Tuning a nanobody against a HicB family antitoxin

The target is a HicB family antitoxin from a Lactiplantibacillus type II toxin-antitoxin system, or possibly one domain of it: MKHDLAIYPAIFEPTDGLIMVSFPDVPAVHTFGDNDVEATLMATDALALALYGESRPKPSAVADVQLKANQYLVMITVDMDEARRKITRPTVRKNVTIPADLEILARKQGLNFSEVLTKALRTQLHA

The starting binder is a 113-residue nanobody: EVQLVESGGGVVQPGGSLRLSCVASRIFSRYQEMAWYRQTPGNQRDWLATIIPPGFTAYADSVKGRFTVSRDNAKNTVYLQMNSLRPEDTALYYCRDMGSIYWGQGTLVTVSS

Predicted starting complex, target first:
């Protein structure tokens, strides 16, 4: 299968113990991390959300990106097929029956039944 | 789910000022980026301004020096102060949490004499 990849240069700038991230081609997107790895992960997520459902600007060539002395360029790749699946995962309503003692205890603790059920299913199904 | 409510739009004369507000339904993560966009009929939304923790701001060239984005964490509110308004600033203004895919209804700003 072909992957729908979105690849854009990001500008990383260390500032006051953080790494600030911006995108010359997607100027609305800014994020940060405590280090290069976190900043990259945050940049990937932020880019995916910003591009979802929008027309995509043409990525700048690496050579055309202007960097200041304390900045460096990181190419950020998003698998938009994967991003769309994560964002648009459908839900369905299911009626279930659970033991009454568990319902009372769960309600007292303020548990969200849908969240608990979803987590349990993901674990059991390795999903 | 996060809900965003924009307000403060209205009719103003050229050279006037308006302050838009965007109230969020809850506090977001430490990475919360909030942005302002505007849209005229038949066109894509144009990015205007961004604010993120720890207070970093950025602006589109078309509004730099005239618009200021700010936030009040106690009120879960982001503001857009718009000064020296021009007829070309007439648009529907949207606030966006950049950690989501949803858009609100927007608040209308009309600049005319």
């Amino acid at each position: 299968m072909k992957h729908d990849l979105a690849i854009y240069p990001a500008i990383f700038e260390p500032t006051d113990g953080l790494i600030m991230v911006s995108f010359p081609d997607v100027p609305a997107v800014h994020t940060f991390g405590d280090n290069d790895v976190e900043a990259t992960l945050m940049a990937t997520d932020a880019l995916a959300l910003a591009l979802y459902g929008e027309s995509r600007p043409k990525p700048s060539a690496v050579a055309d990106v202007q960097l200041k002395a304390n900045q460096y360029l990181v190419m950020i790749t998003v698998d938009m097929d994967e991003a769309r699946r994560k964002i648009t995962r459908p839900t369905v309503r299911k009626n279930v029956t659970i033991p009454a003692d568990l319902e009372i205890l769960a309600r007292k603790q303020g548990l969200n039944f849908s969240e608990v059920l979803t987590k349990a299913l993901r674990t059991q199904l390795h999903a | 789910e996060v809900q965003l409510v924009e307000s403060g739009g209205g009719v103003v004369q050229p050279g006037g000022s308006l302050r838009l507000s965007c109230v969020a339904s809850r506090i977001f993560s430490r990475y919360q980026e909030m942005a302002w966009y505007r849209q005229t009929p038949g066109n894509q939304r144009d990015w205007l301004a961004t604010i993120i923790p720890p207070g970093f701001t950025a602006y589109a060239d078309s509004v730099k020096g005239r618009f200021t984005v700010s936030r009040d964490n106690a009120k879960n509110t982001v503001y857009l102060q718009m000064n020296s308004l021009r007829p070309e600033d007439t648009a529907l203004y949207y606030c966006r949490d950049m950690g989501s895919i949803y858009w609100g209804q927007g608040t209308l700003v009309t600049v005319s004499s």

The site centers on the target's P27–H30 loop and the strand residues L18, M20, T31 and F32, flanked by a helix carrying E38, M42 and L49. The nanobody meets it with all three binding loops (CDRs) and a little framework. Numbering runs sequentially along each chain, not by an antibody scheme.

All structures here are predictions, and effects on binding are computed from them, not measured. Each mutant is built on the current lead and replaces it only by ranking better.

1. What does A58→V do in CDR2? It ranks worse. Valine rests against target H30 as alanine does, but binder E33 loses its hold on target V29 and its hydrogen bond to the H30 backbone, and binder I52 leaves target T31. The extra bulk may nudge the neighbors out of place.

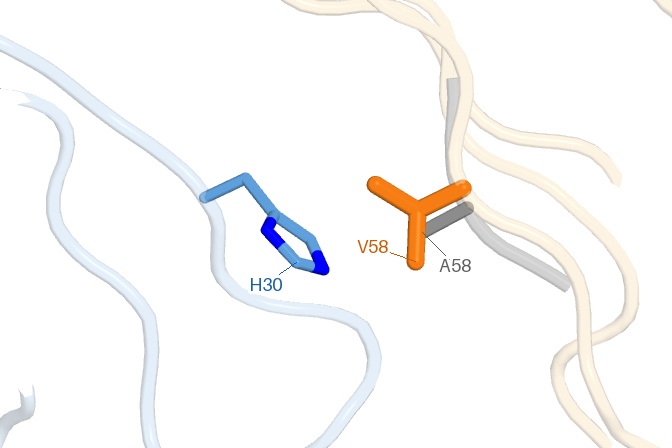
A58→V beside target H30, with the old side chain gray, the new one orange and target residues blue. Each close-up shows one of several predicted models, with close polar atoms joined by dashes; the discussion ignores those that don't recur across predictions.

2. How does E33→M fare in CDR1? It is predicted to be advantageous, and becomes the current lead. Methionine keeps glutamate's packing against target V29 and H30 but gives up the hydrogen bond to the H30 backbone. Burying a charge is costly, so a flexible, nonpolar side chain probably suits this spot even without that bond.

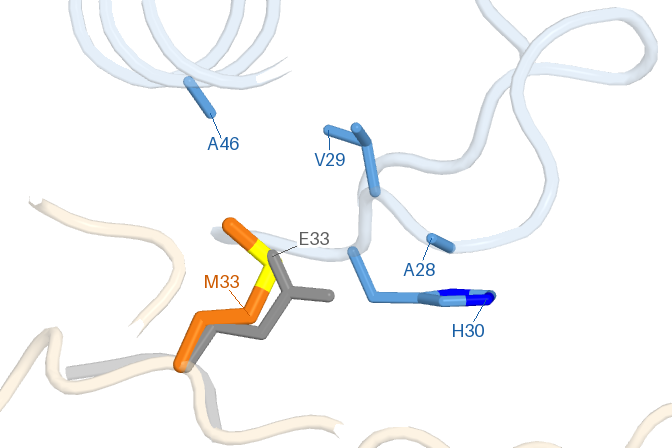
E33→M with target A28, V29, H30 and A46, the old binder overlaid on the new pose.

3. What happens with Y31→S + S100→Y? Computed binding goes down. Binder Y31 lies against target F32 and M42 and hydrogen-bonds to E38, whereas serine only grazes the surface. The new CDR3 tyrosine finds no stable partner. The nanobody shifts, and its R30 loses both target F32 and a salt bridge to D34. Removing the Y31 ring is the likelier cause, though the mutations aren't tested separately.

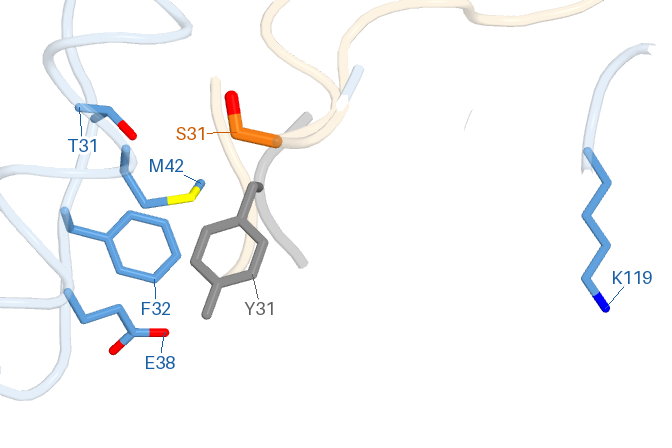
Y31→S with target T31, F32, E38, M42 and K119.

4. And T50→M + S100→D? The pair is a large predicted loss, with no reliable binding pose. In the current lead, binder T50 sits against target H30 and hydrogen-bonds to the A28 backbone. Methionine is longer and lacks the hydroxyl, while aspartate puts a charge near target L49. Either could be responsible.

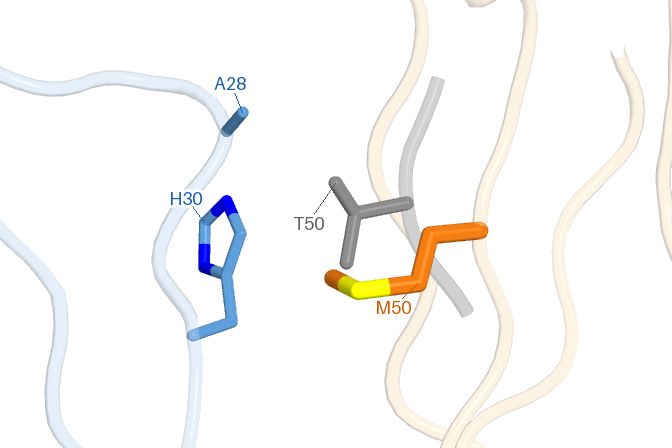
T50→M with target A28 and H30.

5. Where does Y31→I + P54→L land? It ranks worse. Isoleucine keeps none of the tyrosine's contacts, and leucine only brushes target L18, where the CDR2 proline fits against both L18 and F32. Binder R30 again lets go of target F32 and D34, although binder M98 picks up target A50. Hydrophobicity alone doesn't seem to replace tyrosine's reach and hydroxyl.

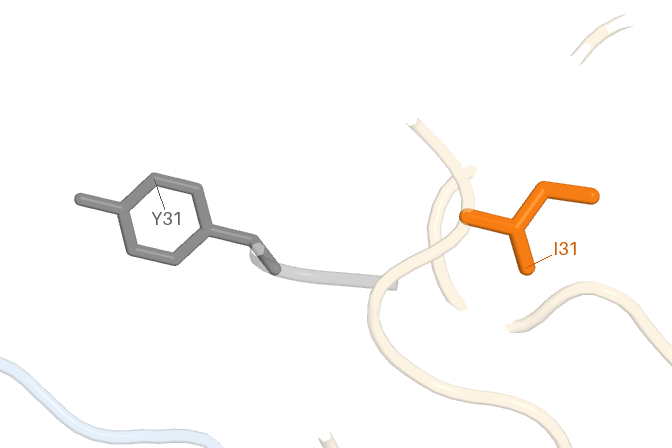
Y31→I, the old binder overlaid on the new pose, with no target residue near enough to draw.

6. What about S29→L + G99→T? The mutant is predicted to destabilize the complex severely. Binder position 29 has no lasting contact before or after, and threonine, like glycine, only skims target L49. Yet the pose moves: binder P53 meets target F32 while R30 and Y31 leave it, and the salt bridge to target D34 breaks. Altered loop shapes could explain this, but the local contacts don't.

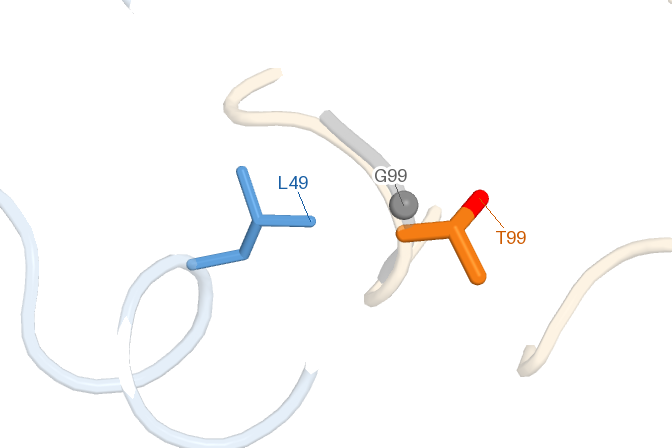
G99→T next to target L49.

7. How does F28→Y + G99→A compare? It is predicted to be tolerated, ranking about level, and isn't kept. Neither aromatic ring at binder position 28 settles on the target, and alanine stays at the fringe of target L49. An added hydroxyl and methyl apparently find little to do.

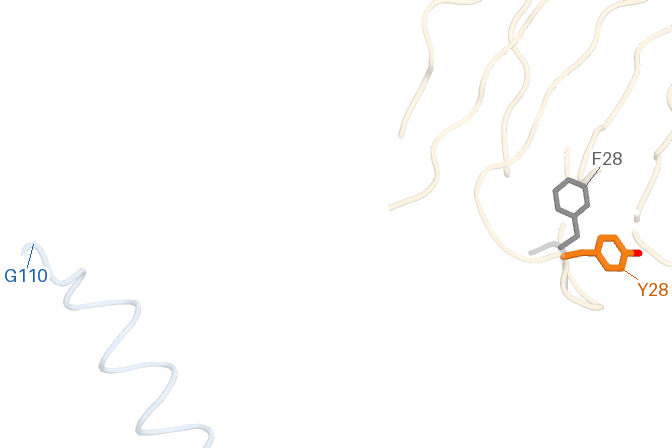
F28→Y near target G110.

8. What does A58→V do now that the binder carries M33? Computed binding again goes down. Valine still touches target H30, and this time the contact that disappears is between binder P54 and target L18. The larger side chain gains no partner and may slightly reseat CDR2.

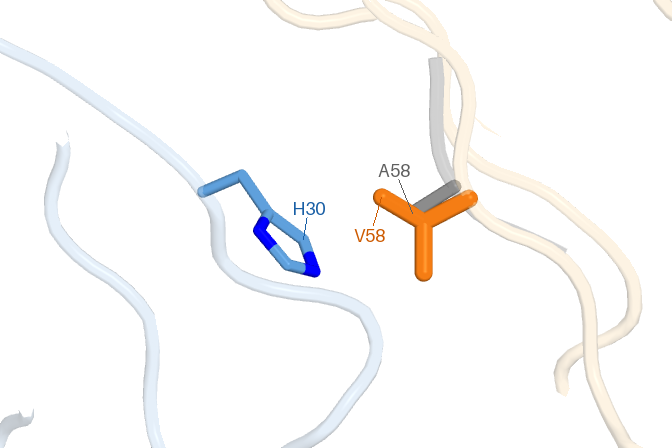
A58→V alongside target H30.

9. What comes of S29→P + Y31→D in CDR1? This is a predicted loss. Proline just reaches target E115, and aspartate holds none of the tyrosine's partners, perhaps because it is short and shares the charge of target E38. Binder R30 and P54 lose contacts too. A hydrogen bond from binder Q44 to target S55 and contact from binder M98 to target A50 appear, but don't compensate.

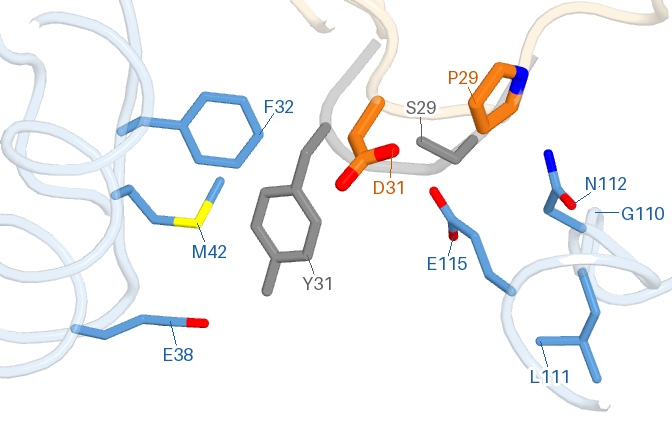
S29→P + Y31→D with target F32, E38, M42, G110, L111, N112 and E115.

10. And R26→N + Y31→D? It ranks worse as well. Binder position 26 stays clear of the target with either residue, while D31 again fails to engage. Binder R30 comes off target F32 and D34, and binder P54 off L18. The same losses with two different partner mutations point toward Y31→D, and suggest that the tyrosine helps position R30.

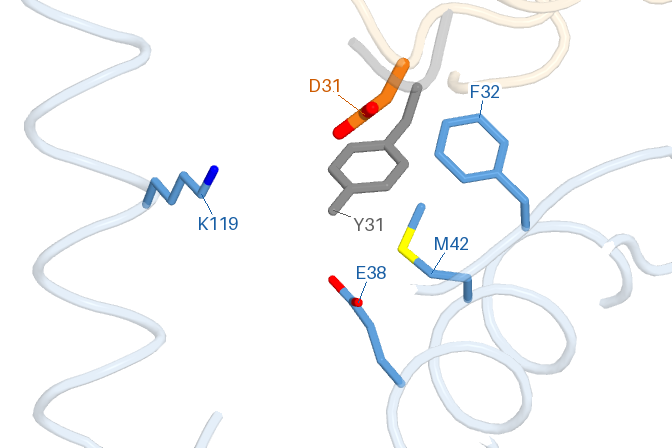
Y31→D with target F32, E38, M42 and K119.

11. What is the effect of I27→R? The prediction is essentially unchanged, so the current lead stays. Neither side chain at this CDR1 position makes a persistent contact with the target, which probably explains why so sharp a change in chemistry matters so little.

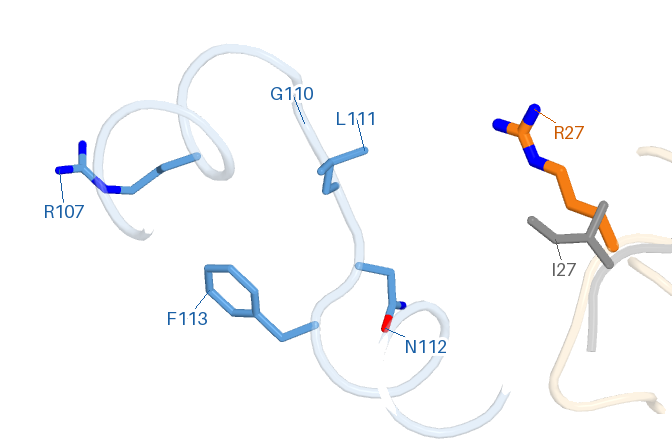
I27→R near target R107, G110, L111, N112 and F113.

12. How about I27→T + R96→F? It is predicted to be damaging. Binder position 27 remains uninvolved. In CDR3, phenylalanine cannot make arginine's hydrogen bond to the backbone of target L49 and finds no substitute, though binder I101 gains contact with L49. Since position 27 accepts arginine, suspicion falls on the phenylalanine, but whether the missing bond, charge or shape matters is unclear.

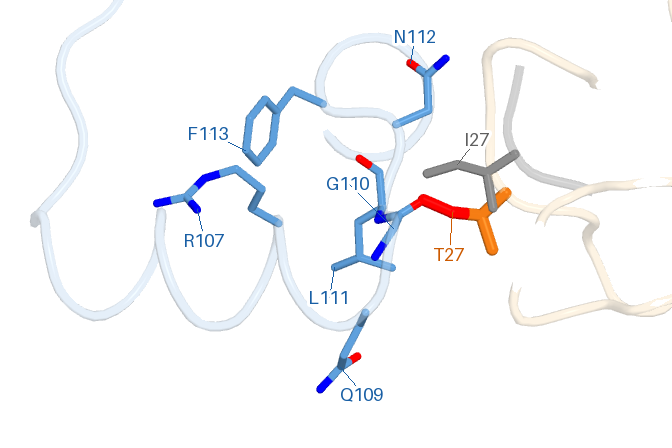
I27→T near target R107, Q109, G110, L111, N112 and F113.

13. What does R30→Y do in CDR1? Computed binding goes down. Tyrosine abandons target F32 and D34 for E115 and K119, with a backbone hydrogen bond to E115. Binder I27 and M98 gain contacts, but binder Y31 loses its bond to target E38, and binder P54 leaves L18 and F32. The new contacts appear to be worth less than those they displace.

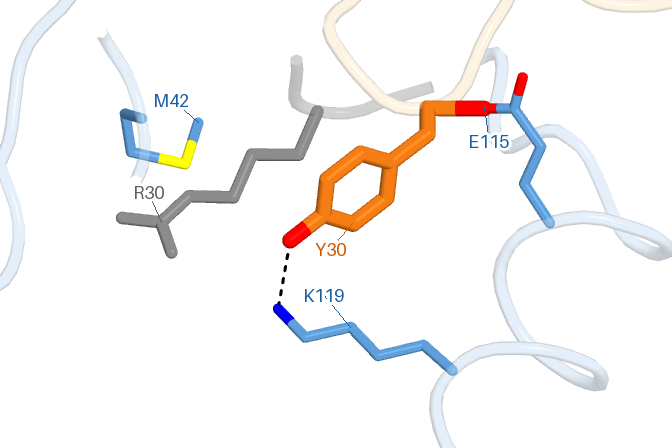
R30→Y with target M42, E115 and K119, the old binder overlaid on the new pose.

14. How does CDR2 respond to T50→K + I52→N? The mutant ranks far worse, and the model cannot place it with confidence. Lysine brings a long, charged chain to where threonine bonds to the target A28 backbone. Asparagine makes polar the position where isoleucine covers target M20, H30 and T31. Both plausibly disrupt the middle of the interface.

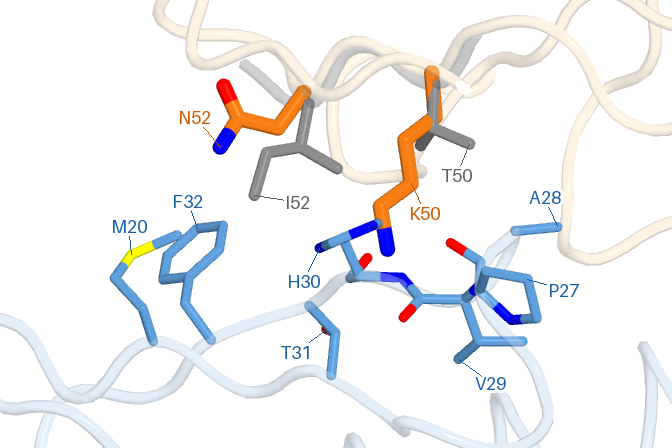
T50→K + I52→N overlaid on the earlier pose, with target M20 and P27 through F32.

15. What about R30→Q? It is predicted to destabilize the complex. Glutamine, shorter and neutral, keeps neither the packing on target F32 nor the salt bridge to D34. As with R30→Y, binder Y31 loses its bond to target E38 and binder P54 leaves L18. Arginine's length and charge both seem to help secure this edge.

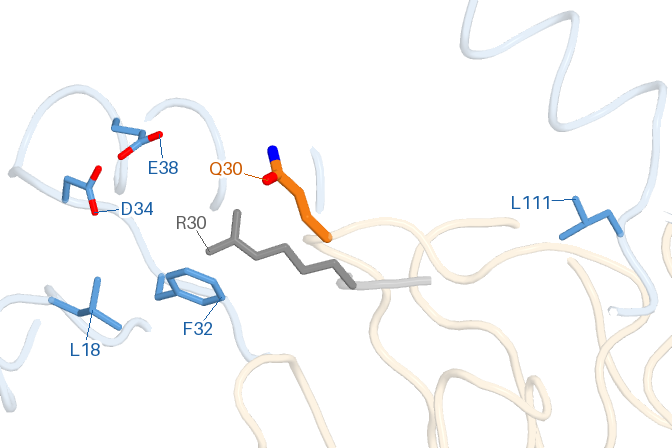
R30→Q with target L18, F32, D34, E38 and L111.

16. What happens with F56→W + G99→W? This is a predicted gain, and the mutant becomes the current lead. Where glycine hardly reaches target L49, W99 lies along the helix at M42, D45 and A46. In CDR2, W56 keeps target M20 and trades T15 for H30, while binder P54 loses L18 and F32. Covering more helix with a broad ring is an appealing explanation, but the two tryptophans can't be credited separately.

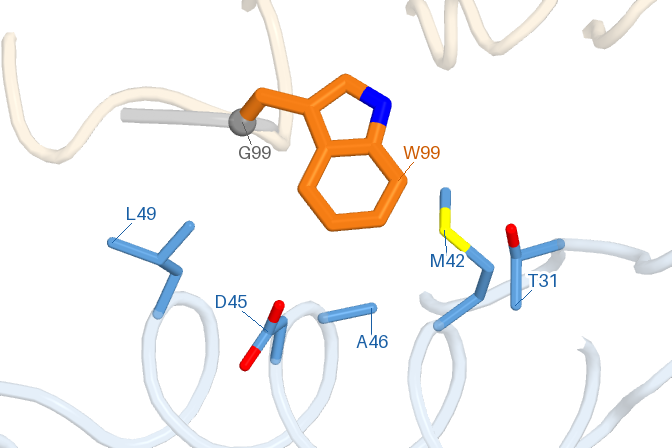
G99→W with target T31, M42, D45, A46 and L49.

17. How does A58→V behave alongside those tryptophans? Here it is predicted to be tolerated, with no clear change, and isn't adopted. Valine stays on target H30 while binder I52 slips off target T31. The contacts don't reveal why it costs less in this background.

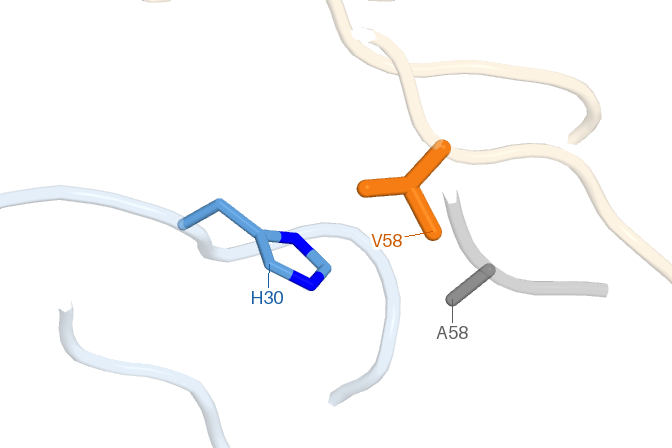
A58→V and target H30.

18. What does M33→Y + I101→D bring? Computed binding drops sharply, leaving no trustworthy pose. A rigid ring replaces the pliable methionine against target V29 and H30, and a charge replaces the CDR3 isoleucine against target Y52 and I87. Crowding at the first spot or lost hydrophobic packing at the second could account for it.

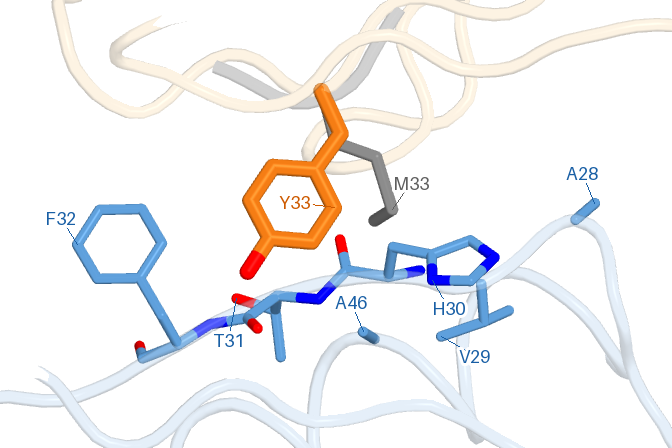
M33→Y overlaid on the earlier pose, with target A28 through F32 and A46.

19. And P53→G + R96→K? The pair ranks better and becomes the current lead. Neither new residue holds a stable contact: the light touch of binder P53 on target F32 goes, as does the hydrogen bond from binder R96 to the target L49 backbone. Binder P54, however, regains target L18 and F32. Glycine may let CDR2 relax onto them, while lysine preserves the charge that phenylalanine removes, but neither mutation is tested alone.

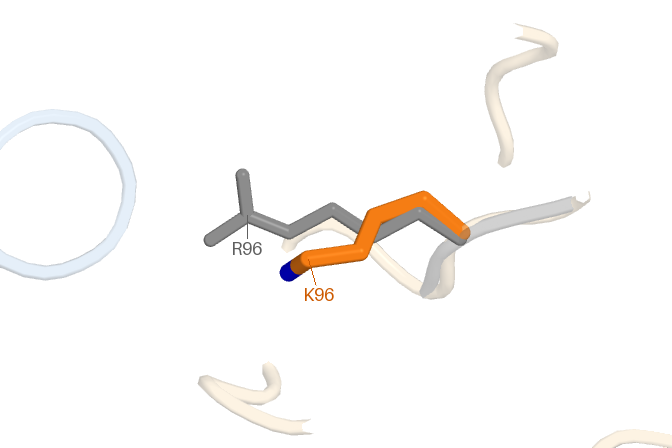
R96→K, the old binder overlaid on the new pose, with no target residue within drawing range.

The best design overall carries E33→M + P53→G + F56→W + R96→K + G99→W. It ranks far better than the start, with a confidently predicted interface. Its sequence is: EVQLVESGGGVVQPGGSLRLSCVASRIFSRYQMMAWYRQTPGNQRDWLATIIGPGWTAYADSVKGRFTVSRDNAKNTVYLQMNSLRPEDTALYYCKDMWSIYWGQGTLVTVSS

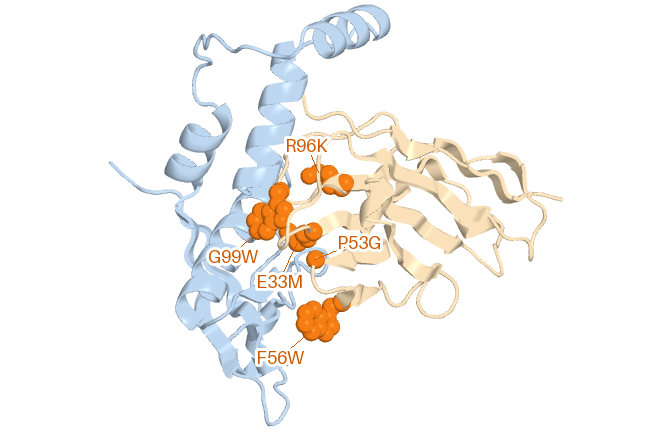
The whole final complex, target pale blue and binder pale orange, with side chains that differ from the start as orange spheres.

So what does this target want? At its P27–H30 loop, the predictions favor close, mostly nonpolar packing from binder M33, W47, I52, A58 and M98, with the small T50 bonding to the target A28 backbone. Methionine over glutamate at binder position 33 is the only predicted gain traced to a single mutation.

At the edge, they favor binder R30 reaching across target F32 to D34, and binder Y31 covering target F32 and M42 while bonding to E38. Around these, the preferred design puts broad rings on exposed surface: W56 on target L18 and M20, and W99 on target M42, D45, A46 and L49. Binder P54 covers target L18 and F32, and binder I101 gives target Y52 and I87 a hydrophobic partner. Glycine at binder 53 and lysine at 96 are favored as a pair, apparently indirectly.

The predictions argue against replacing binder R30 or Y31 and, from paired mutations only, against long side chains at 50, polar or charged ones at 52 and 101, and aromatic rings at 33 or 96. Valine at binder 58 never helps, and the changes tried at 27 and 28 offer no predicted gain.